# Nanobody mutations against a bacterial ferredoxin

A loop proline is the landmark of this site on bacterial ferredoxin, contacted by all three CDRs of the starting nanobody and by its framework. Every complex described here is a computed model, and every outcome is a prediction rather than a measurement.

Target sequence: MPHVIAEPCIGVKDRSCQEVCPVECIYDGGDQLYIHPDECIDCGACVPACPVSAIYPQEDLPAEWYSYIEKNRRLSAGPNQHRPEE

Starting nanobody: QVQLVETGGGLVQAGGSLRLSCAASGNISSLSVMGWYRQAPGKQRELVAAIIKYGFIYYADSVQGRFTISRDNAKNAVYLQMNSLTPEDTAVYFCNARRFDRDDGGRRYSYWGQGTQVTVSS

Backbone model:
């Protein structure tokens, strides 16, 4: 199960999660950062890195934020996302 | 720029061990992730192990319990100790390092070594 970035990230975008992501699957969706669920390897490093505790394993996501599962998929993979060259 | 040089690959019989080394040089002060990928013929490159800033370590399920990644900060080196090798571990192993530039809007950089062949015979 991938990790999900939820509402506390809105307007914060600290980026510590991006720094620690070994597969670089966390993208700027404008209002907050979003995890690409298919690229995520479920390593968990981003959870303690987030200063506002916005990131959860999908299986532990509070019910009030279930809509963020689809939002992370949609806003991490849009046609305007900048992706690093390899 | 960051340069990565792998050593330690070779031919080993099943059940054997190898230790891969990756020496990093250049502008290494901001590297946030170092690790190892591997690519077998006809397969996609896969992340095998990584040391992540703040002490996190990741292992792929296929190597958990058999491989150990470690770092020597004085030598700017990362190691992969590979035990209980099987023919399925045969691949080119690549050292990878990633830089994160918080002051440049979170720009991310990836650096790769040349790769070192590991061959495990039955």
């Amino acid at each position: 199960m991938p990790h999900v970035i939820a509402e506390p990230c809105i307007g914060v975008k600290d980026r510590s999660c991006q720094e620690v992501c070994p597969v670089e699957c966390i993208y700027d969706g404008g209002d907050q950062l979003y995890i690409h669920p298919d690229e995520c390897i479920d390593c968990g490093a981003c959870v303690p890195a987030c200063p506002v505790s916005a990131i959860y394993p999908q299986e532990d996501l509070p019910a009030e934020w279930y809509s963020y599962i689809e939002k992370n998929r949609r806003l991490s993979a849009g046609p305007n996302q900048h992706r690093p060259e390899e | 720029q960051v340069q990565l040089v792998e050593t330690g690959g070779g031919l080993v019989q099943a059940g054997g061990s190898l230790r891969l080394s990756c020496a990093a040089s250049g502008n290494i002060s901001s590297l946030s992730v170092m690790g190892w990928y591997r690519q077998a013929p006809g397969k996609q490159r896969e992340l095998v192990a990584a040391i992540i800033k703040y002490g996190f370590i990741y292992y792929a399920d296929s190597v958990q319990g058999r491989f150990t990644i470690s770092r020597d900060n004085a030598k700017n080196a990362v190691y992969l100790q590979m035990n209980s090798l099987t023919p399925e571990d045969t691949a080119v192993y690549f050292c990878n390092a990633r830089r994160f530039d918080r002051d440049d809007g979170g720009r991310r950089y990836s650096y790769w070594g040349q790769g070192t062949q590991v061959t495990v015979s039955s």

Numbering is sequential along each chain, without an antibody scheme. Around that proline, target P22, the binder's CDR2 covers target V20, I41, C43, G44 and A45, while CDR3 faces a more polar surface including target D14, R15, E19 and E24. Each mutant is made from the running best and compared with it.

## Y58S and Y109M

Y58S in CDR2 with Y109M in CDR3 underperforms the starting design in silico. Binder Y58 rests against target I41 and C43, whereas Y109 only grazes target E24. The mutant cannot be placed confidently. Losing the ring at 58 is a plausible cause, but the pair does not isolate it.

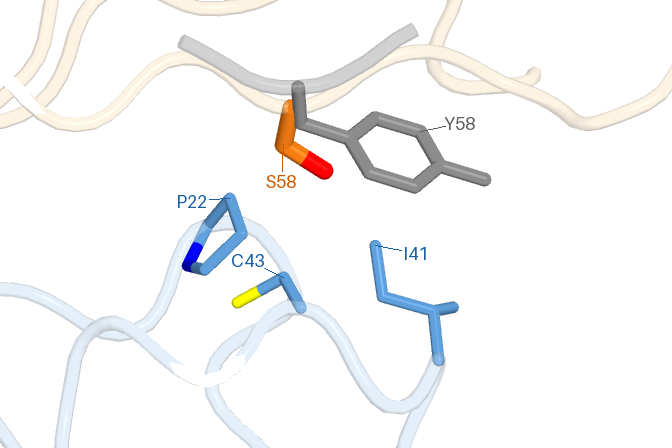
Y58S beside target P22, I41 and C43, with the old side chain gray, the new one orange and target residues blue. These views use one predicted model apiece and draw its polar contacts as dashes; the text goes by what most predictions agree on, which may be fewer bonds.

## I52L

I52L in CDR2 is disfavored by the calculation. Isoleucine touches target V20, P22 and A45; leucine loses A45, although binder Y54 picks up target A49. The side chains are equal in size, so the position of the branch seems to matter.

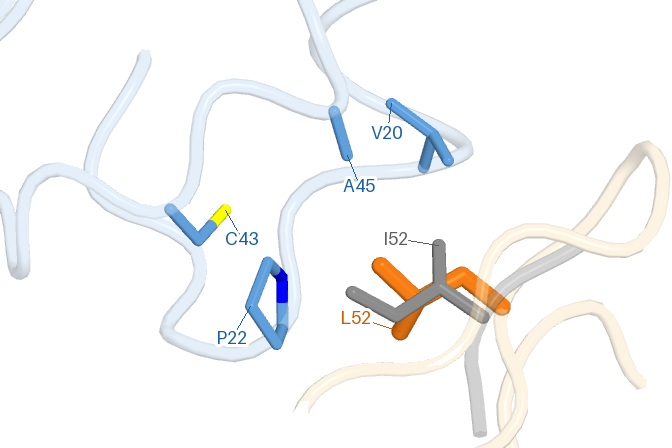
I52L with target V20, P22, C43 and A45.

## F56M

F56M in CDR2 leaves the prediction about level and is not kept. The ring lies across target G44 and A45, while methionine reaches only A45. A flexible nonpolar chain appears to be an adequate substitute here.

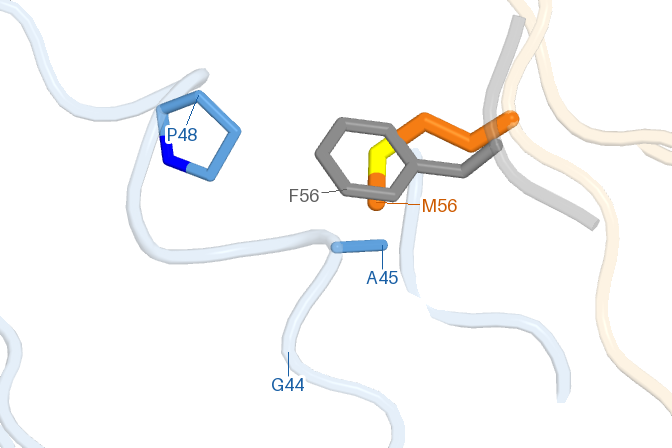
F56M with target G44, A45 and P48.

## I52F and G105A

Combining I52F with G105A in CDR3 gives a far poorer predicted binder. No reliable pose emerges. Phenylalanine may crowd the space against target V20, P22 and A45, or alanine may strain the loop where binder G105 brushes target R15.

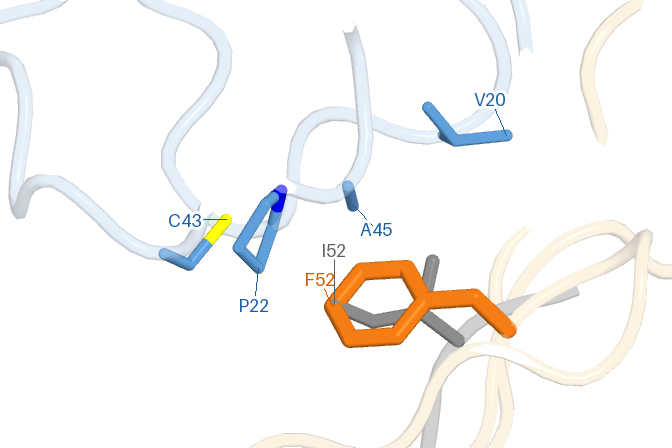
I52F with target V20, P22, C43 and A45.

## F56Y and F100I

The mutant carrying F56Y and F100I underperforms in silico, and its placement is uncertain. One mutation adds a hydroxyl to the ring over target G44 and A45; the other removes a CDR3 ring from target R15, Q18 and E19. Either could be responsible.

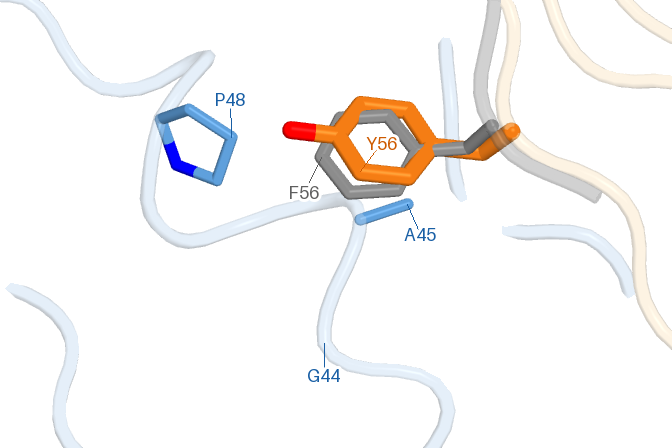
F56Y with target G44, A45 and P48.

## K53Y and R102F

K53Y in CDR2 with R102F in CDR3 outperforms the starting design in silico and becomes the running best. Binder K53 forms a salt bridge with target E19, whereas tyrosine lies against E19 and V20. Binder R102 makes salt bridges to target D14 and E19 and hydrogen bonds to S16 and the D14 backbone; phenylalanine instead rests on target R15, S16 and E19.

Nearby, binder Y54 gains a hydrogen bond to the target A45 backbone and contact with P48. Binder V33 reaches target V20, while binder I52 leaves target P22. Covering the carbon portions of polar side chains may be worth more here than salt bridges that compete with water, though neither mutation can be credited alone.

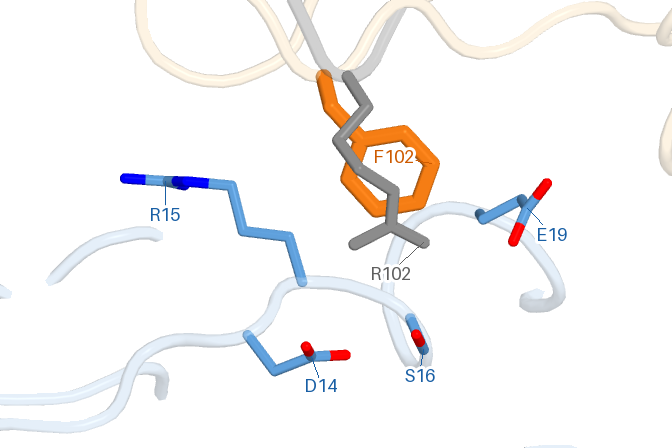
R102F with target D14, R15, S16 and E19.

## Y58Q and G106N

Y58Q with G106N in CDR3 is strongly disfavored by the calculation, which finds no dependable pose. Glutamine replaces the ring against target I41 and C43 with a polar chain, and asparagine replaces a glycine that skims target R15. Lost packing or reduced loop freedom could each contribute.

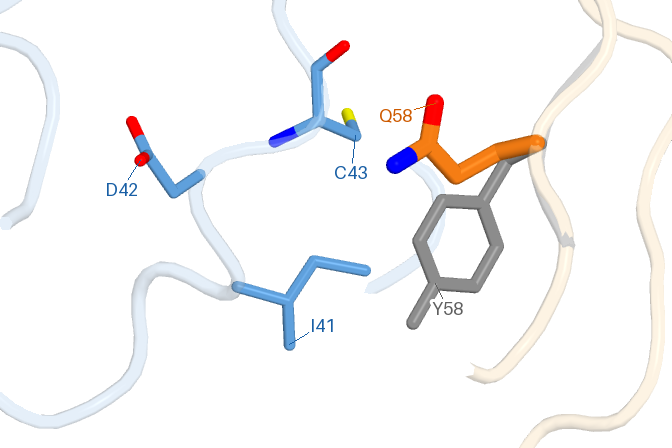
Y58Q laid onto the earlier design's pose, with target I41, D42 and C43.

## Y58W

Y58W yields a better predicted binder and is carried forward. Tryptophan contacts target I41 and C43, just as tyrosine does. Its broader ring probably covers this nonpolar patch more fully, consistent with the setbacks of the mutants containing serine or glutamine here.

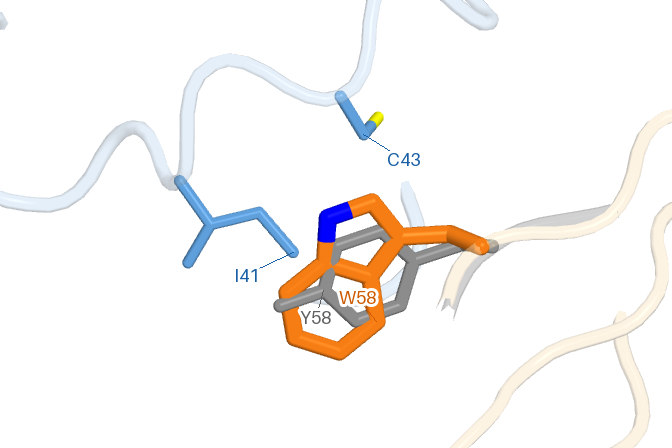
Y58W with target I41 and C43.

## F100L

F100L in CDR3 underperforms the running best by a wide margin in silico. Phenylalanine spans target R15, Q18 and E19, but leucine scarcely reaches Q18 and E19. Binder F102 also loses target S16, and binder G105 loses its backbone hydrogen bond to target R15. The ring may therefore help position the rest of the loop.

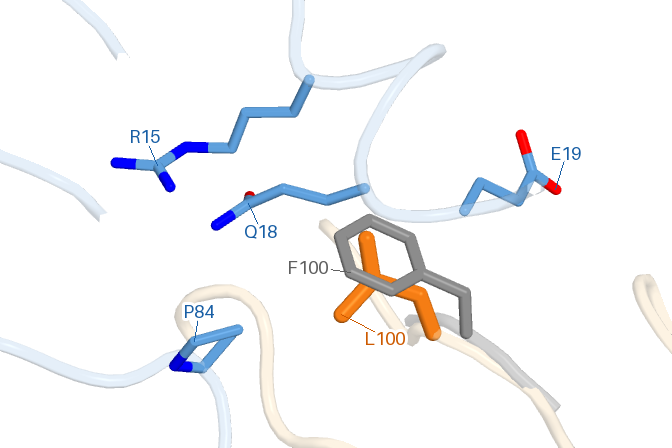
F100L with target R15, Q18, E19 and P84.

## F100N

F100N makes a far poorer predicted binder. Asparagine retains only target E19, binder F102 leaves target R15 and S16, and binder G105 again loses its hydrogen bond. A new salt bridge from binder R108 to target E24 does not compensate. Since both nonpolar and polar replacements fall short, the ring's size and flatness are likely what count.

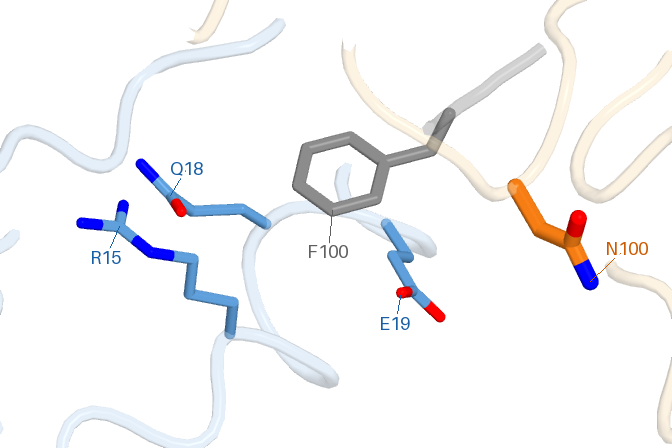
F100N with target R15, Q18 and E19.

## S110R

S110R in CDR3 roughly matches the running best in silico and is not adopted. Serine touches target E85, whereas arginine forms a salt bridge with target E24. Binder R98 also gains packing against target P22 and a hydrogen bond to the C21 backbone. These additions bring no evident predicted benefit.

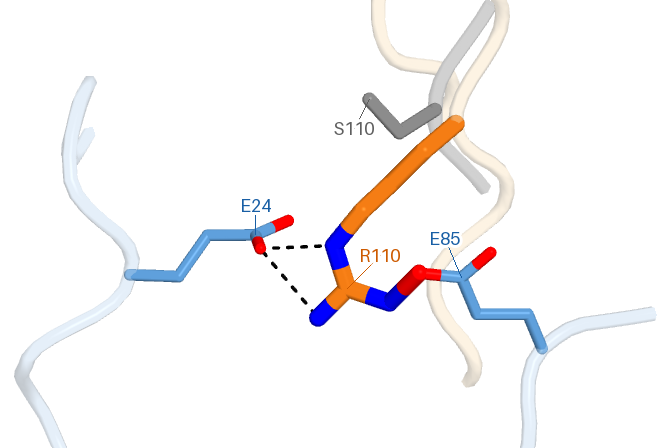
S110R with target E24 and E85.

## R98K

R98K in CDR3 is favored by the calculation and joins the running best. Lysine keeps arginine's hydrogen bond to the target P22 backbone and its packing against E24, but gives up the E24 salt bridge. The contacts do not explain the gain; the slimmer side chain may simply fit more easily.

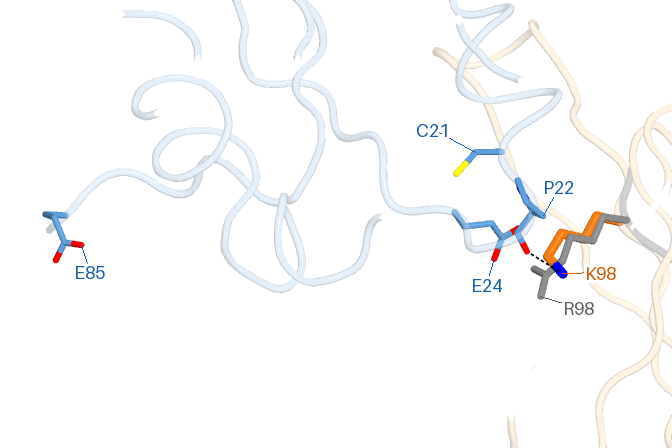
R98K with target C21, P22, E24 and E85.

## S110G

S110G is heavily disfavored by the calculation. In the running best, binder S110 has no consistent target contact, yet the mutant has no trustworthy pose. The effect may be indirect, with glycine loosening the base of CDR3.

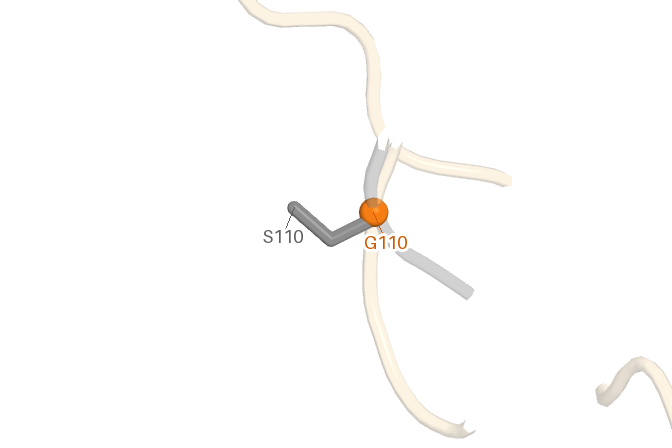
S110G laid onto the earlier design's pose, with no target residue close enough to draw.

## Y54L

With Y54L in CDR2, the nanobody is a much poorer predicted binder. Tyrosine sits against target V20 and P48 and hydrogen-bonds to the A45 backbone; leucine holds no steady contact.

The surrounding interface shifts too. Binder framework residues Y37 and L47 lose their hydrogen bond and packing, respectively, with target P22, and binder F56 trades target C43 for P48. Binder I52 regains target P22 and binder W58 hydrogen-bonds to the target I41 backbone, without offsetting the losses.

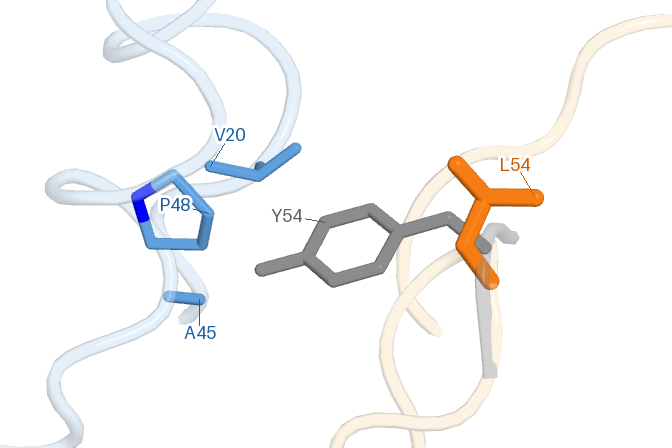
Y54L with target V20, A45 and P48.

## Y54L and S110G

Together, Y54L and S110G greatly underperform in silico, as each does alone. The mutant lacks the tyrosine that engages target V20, A45 and P48, and cannot be positioned with confidence. Neither mutation rescues the other.

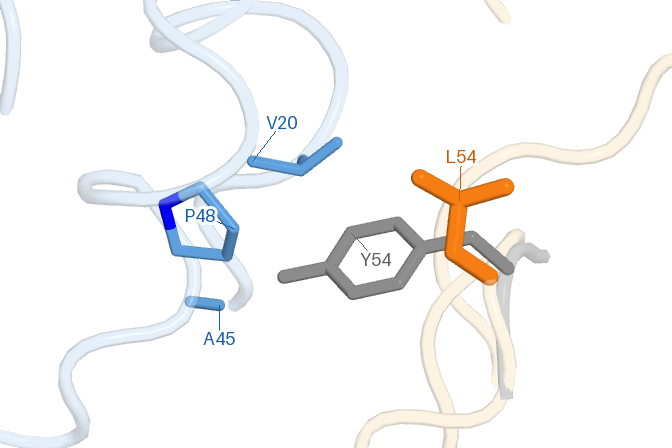
Y54L in the double mutant, laid onto the earlier design's pose, with target V20, A45 and P48.

## D104Y

D104Y in CDR3 makes little difference to the calculation and is left out. Neither aspartate nor tyrosine keeps contact with the target, suggesting that an extra ring offers little without a surface to cover.

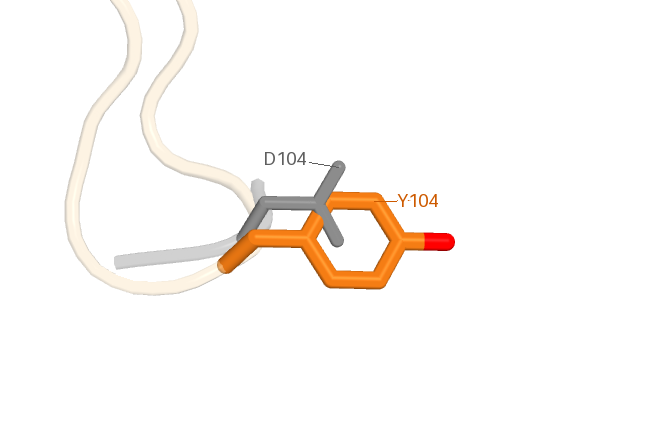
D104Y, with no target residue near enough to draw.

## L31F

The calculation strongly disfavors L31F in CDR1. Neither side chain has a stable target contact, but the mutant adopts a different pose. Direct contacts offer no explanation; the larger residue might disturb how the binder's loops sit together.

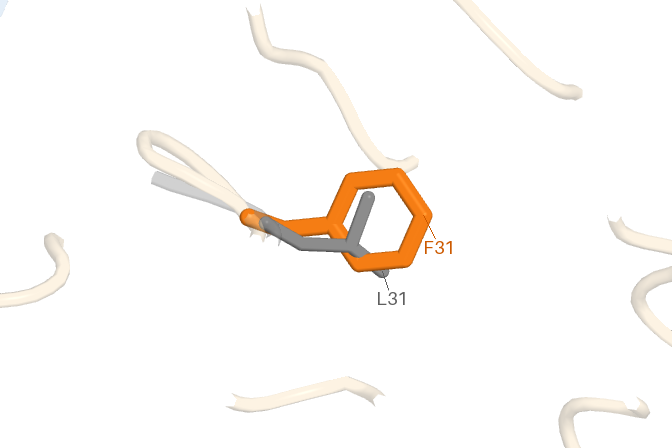
L31F with the old binder laid onto the new pose and no target residue close enough to draw.

## Y54A

Y54A falls far below the running best in silico. Alanine loses the packing against target V20 and P48 and the hydrogen bond to the A45 backbone. Binder L47 also leaves target P22, and binder I52 leaves target A45. As with leucine, the losses spread, suggesting that tyrosine helps seat the wider interface.

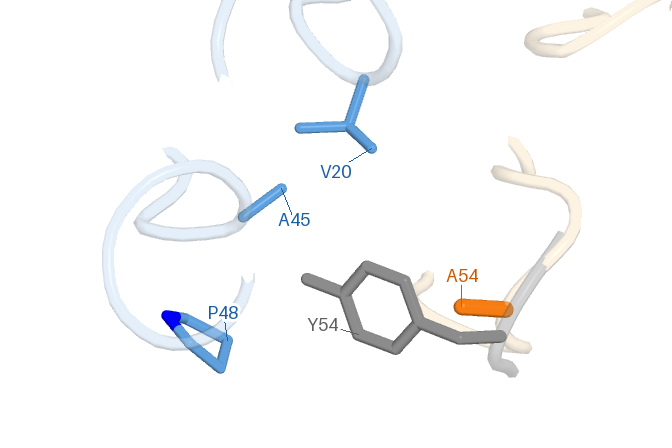
Y54A with target V20, A45 and P48.

## The design with K53Y, Y58W, R98K and R102F

The overall best carries K53Y, Y58W, R98K and R102F. It is a far better predicted binder than the starting design, with moderate confidence in its modelled interface.

Final sequence: QVQLVETGGGLVQAGGSLRLSCAASGNISSLSVMGWYRQAPGKQRELVAAIIYYGFIWYADSVQGRFTISRDNAKNAVYLQMNSLTPEDTAVYFCNAKRFDFDDGGRRYSYWGQGTQVTVSS

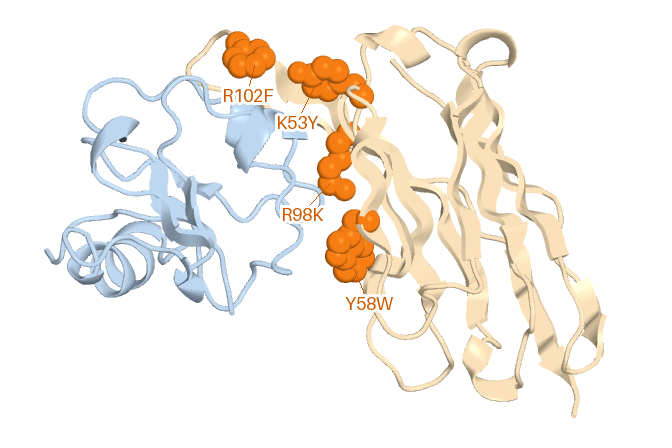
The whole final complex, target pale blue and binder pale orange, with side chains that differ from the start as orange spheres.

## What this ferredoxin wants from a binder

The predictions favor aromatic coverage combined with hydrogen bonds to the target backbone. In CDR2, that means tyrosine at 54 for target V20, A45 and P48, tryptophan at 58 for target I41 and C43, and isoleucine rather than leucine at 52. Binder position 56 accepts phenylalanine or methionine.

In CDR3, they favor phenylalanine at 100 across target R15, Q18 and E19, and lysine at 98 reaching the target P22 backbone. Around target E19, binder Y53 and F102 are preferred as a pair over the original positive charges.

The predictions argue against shrinking the binder's rings at 54 or 100, and give no support to adding salt bridges to target E24. They also disfavor phenylalanine at binder position 31 and glycine at 110, where residues without steady target contacts may still maintain the shape of the binding loops.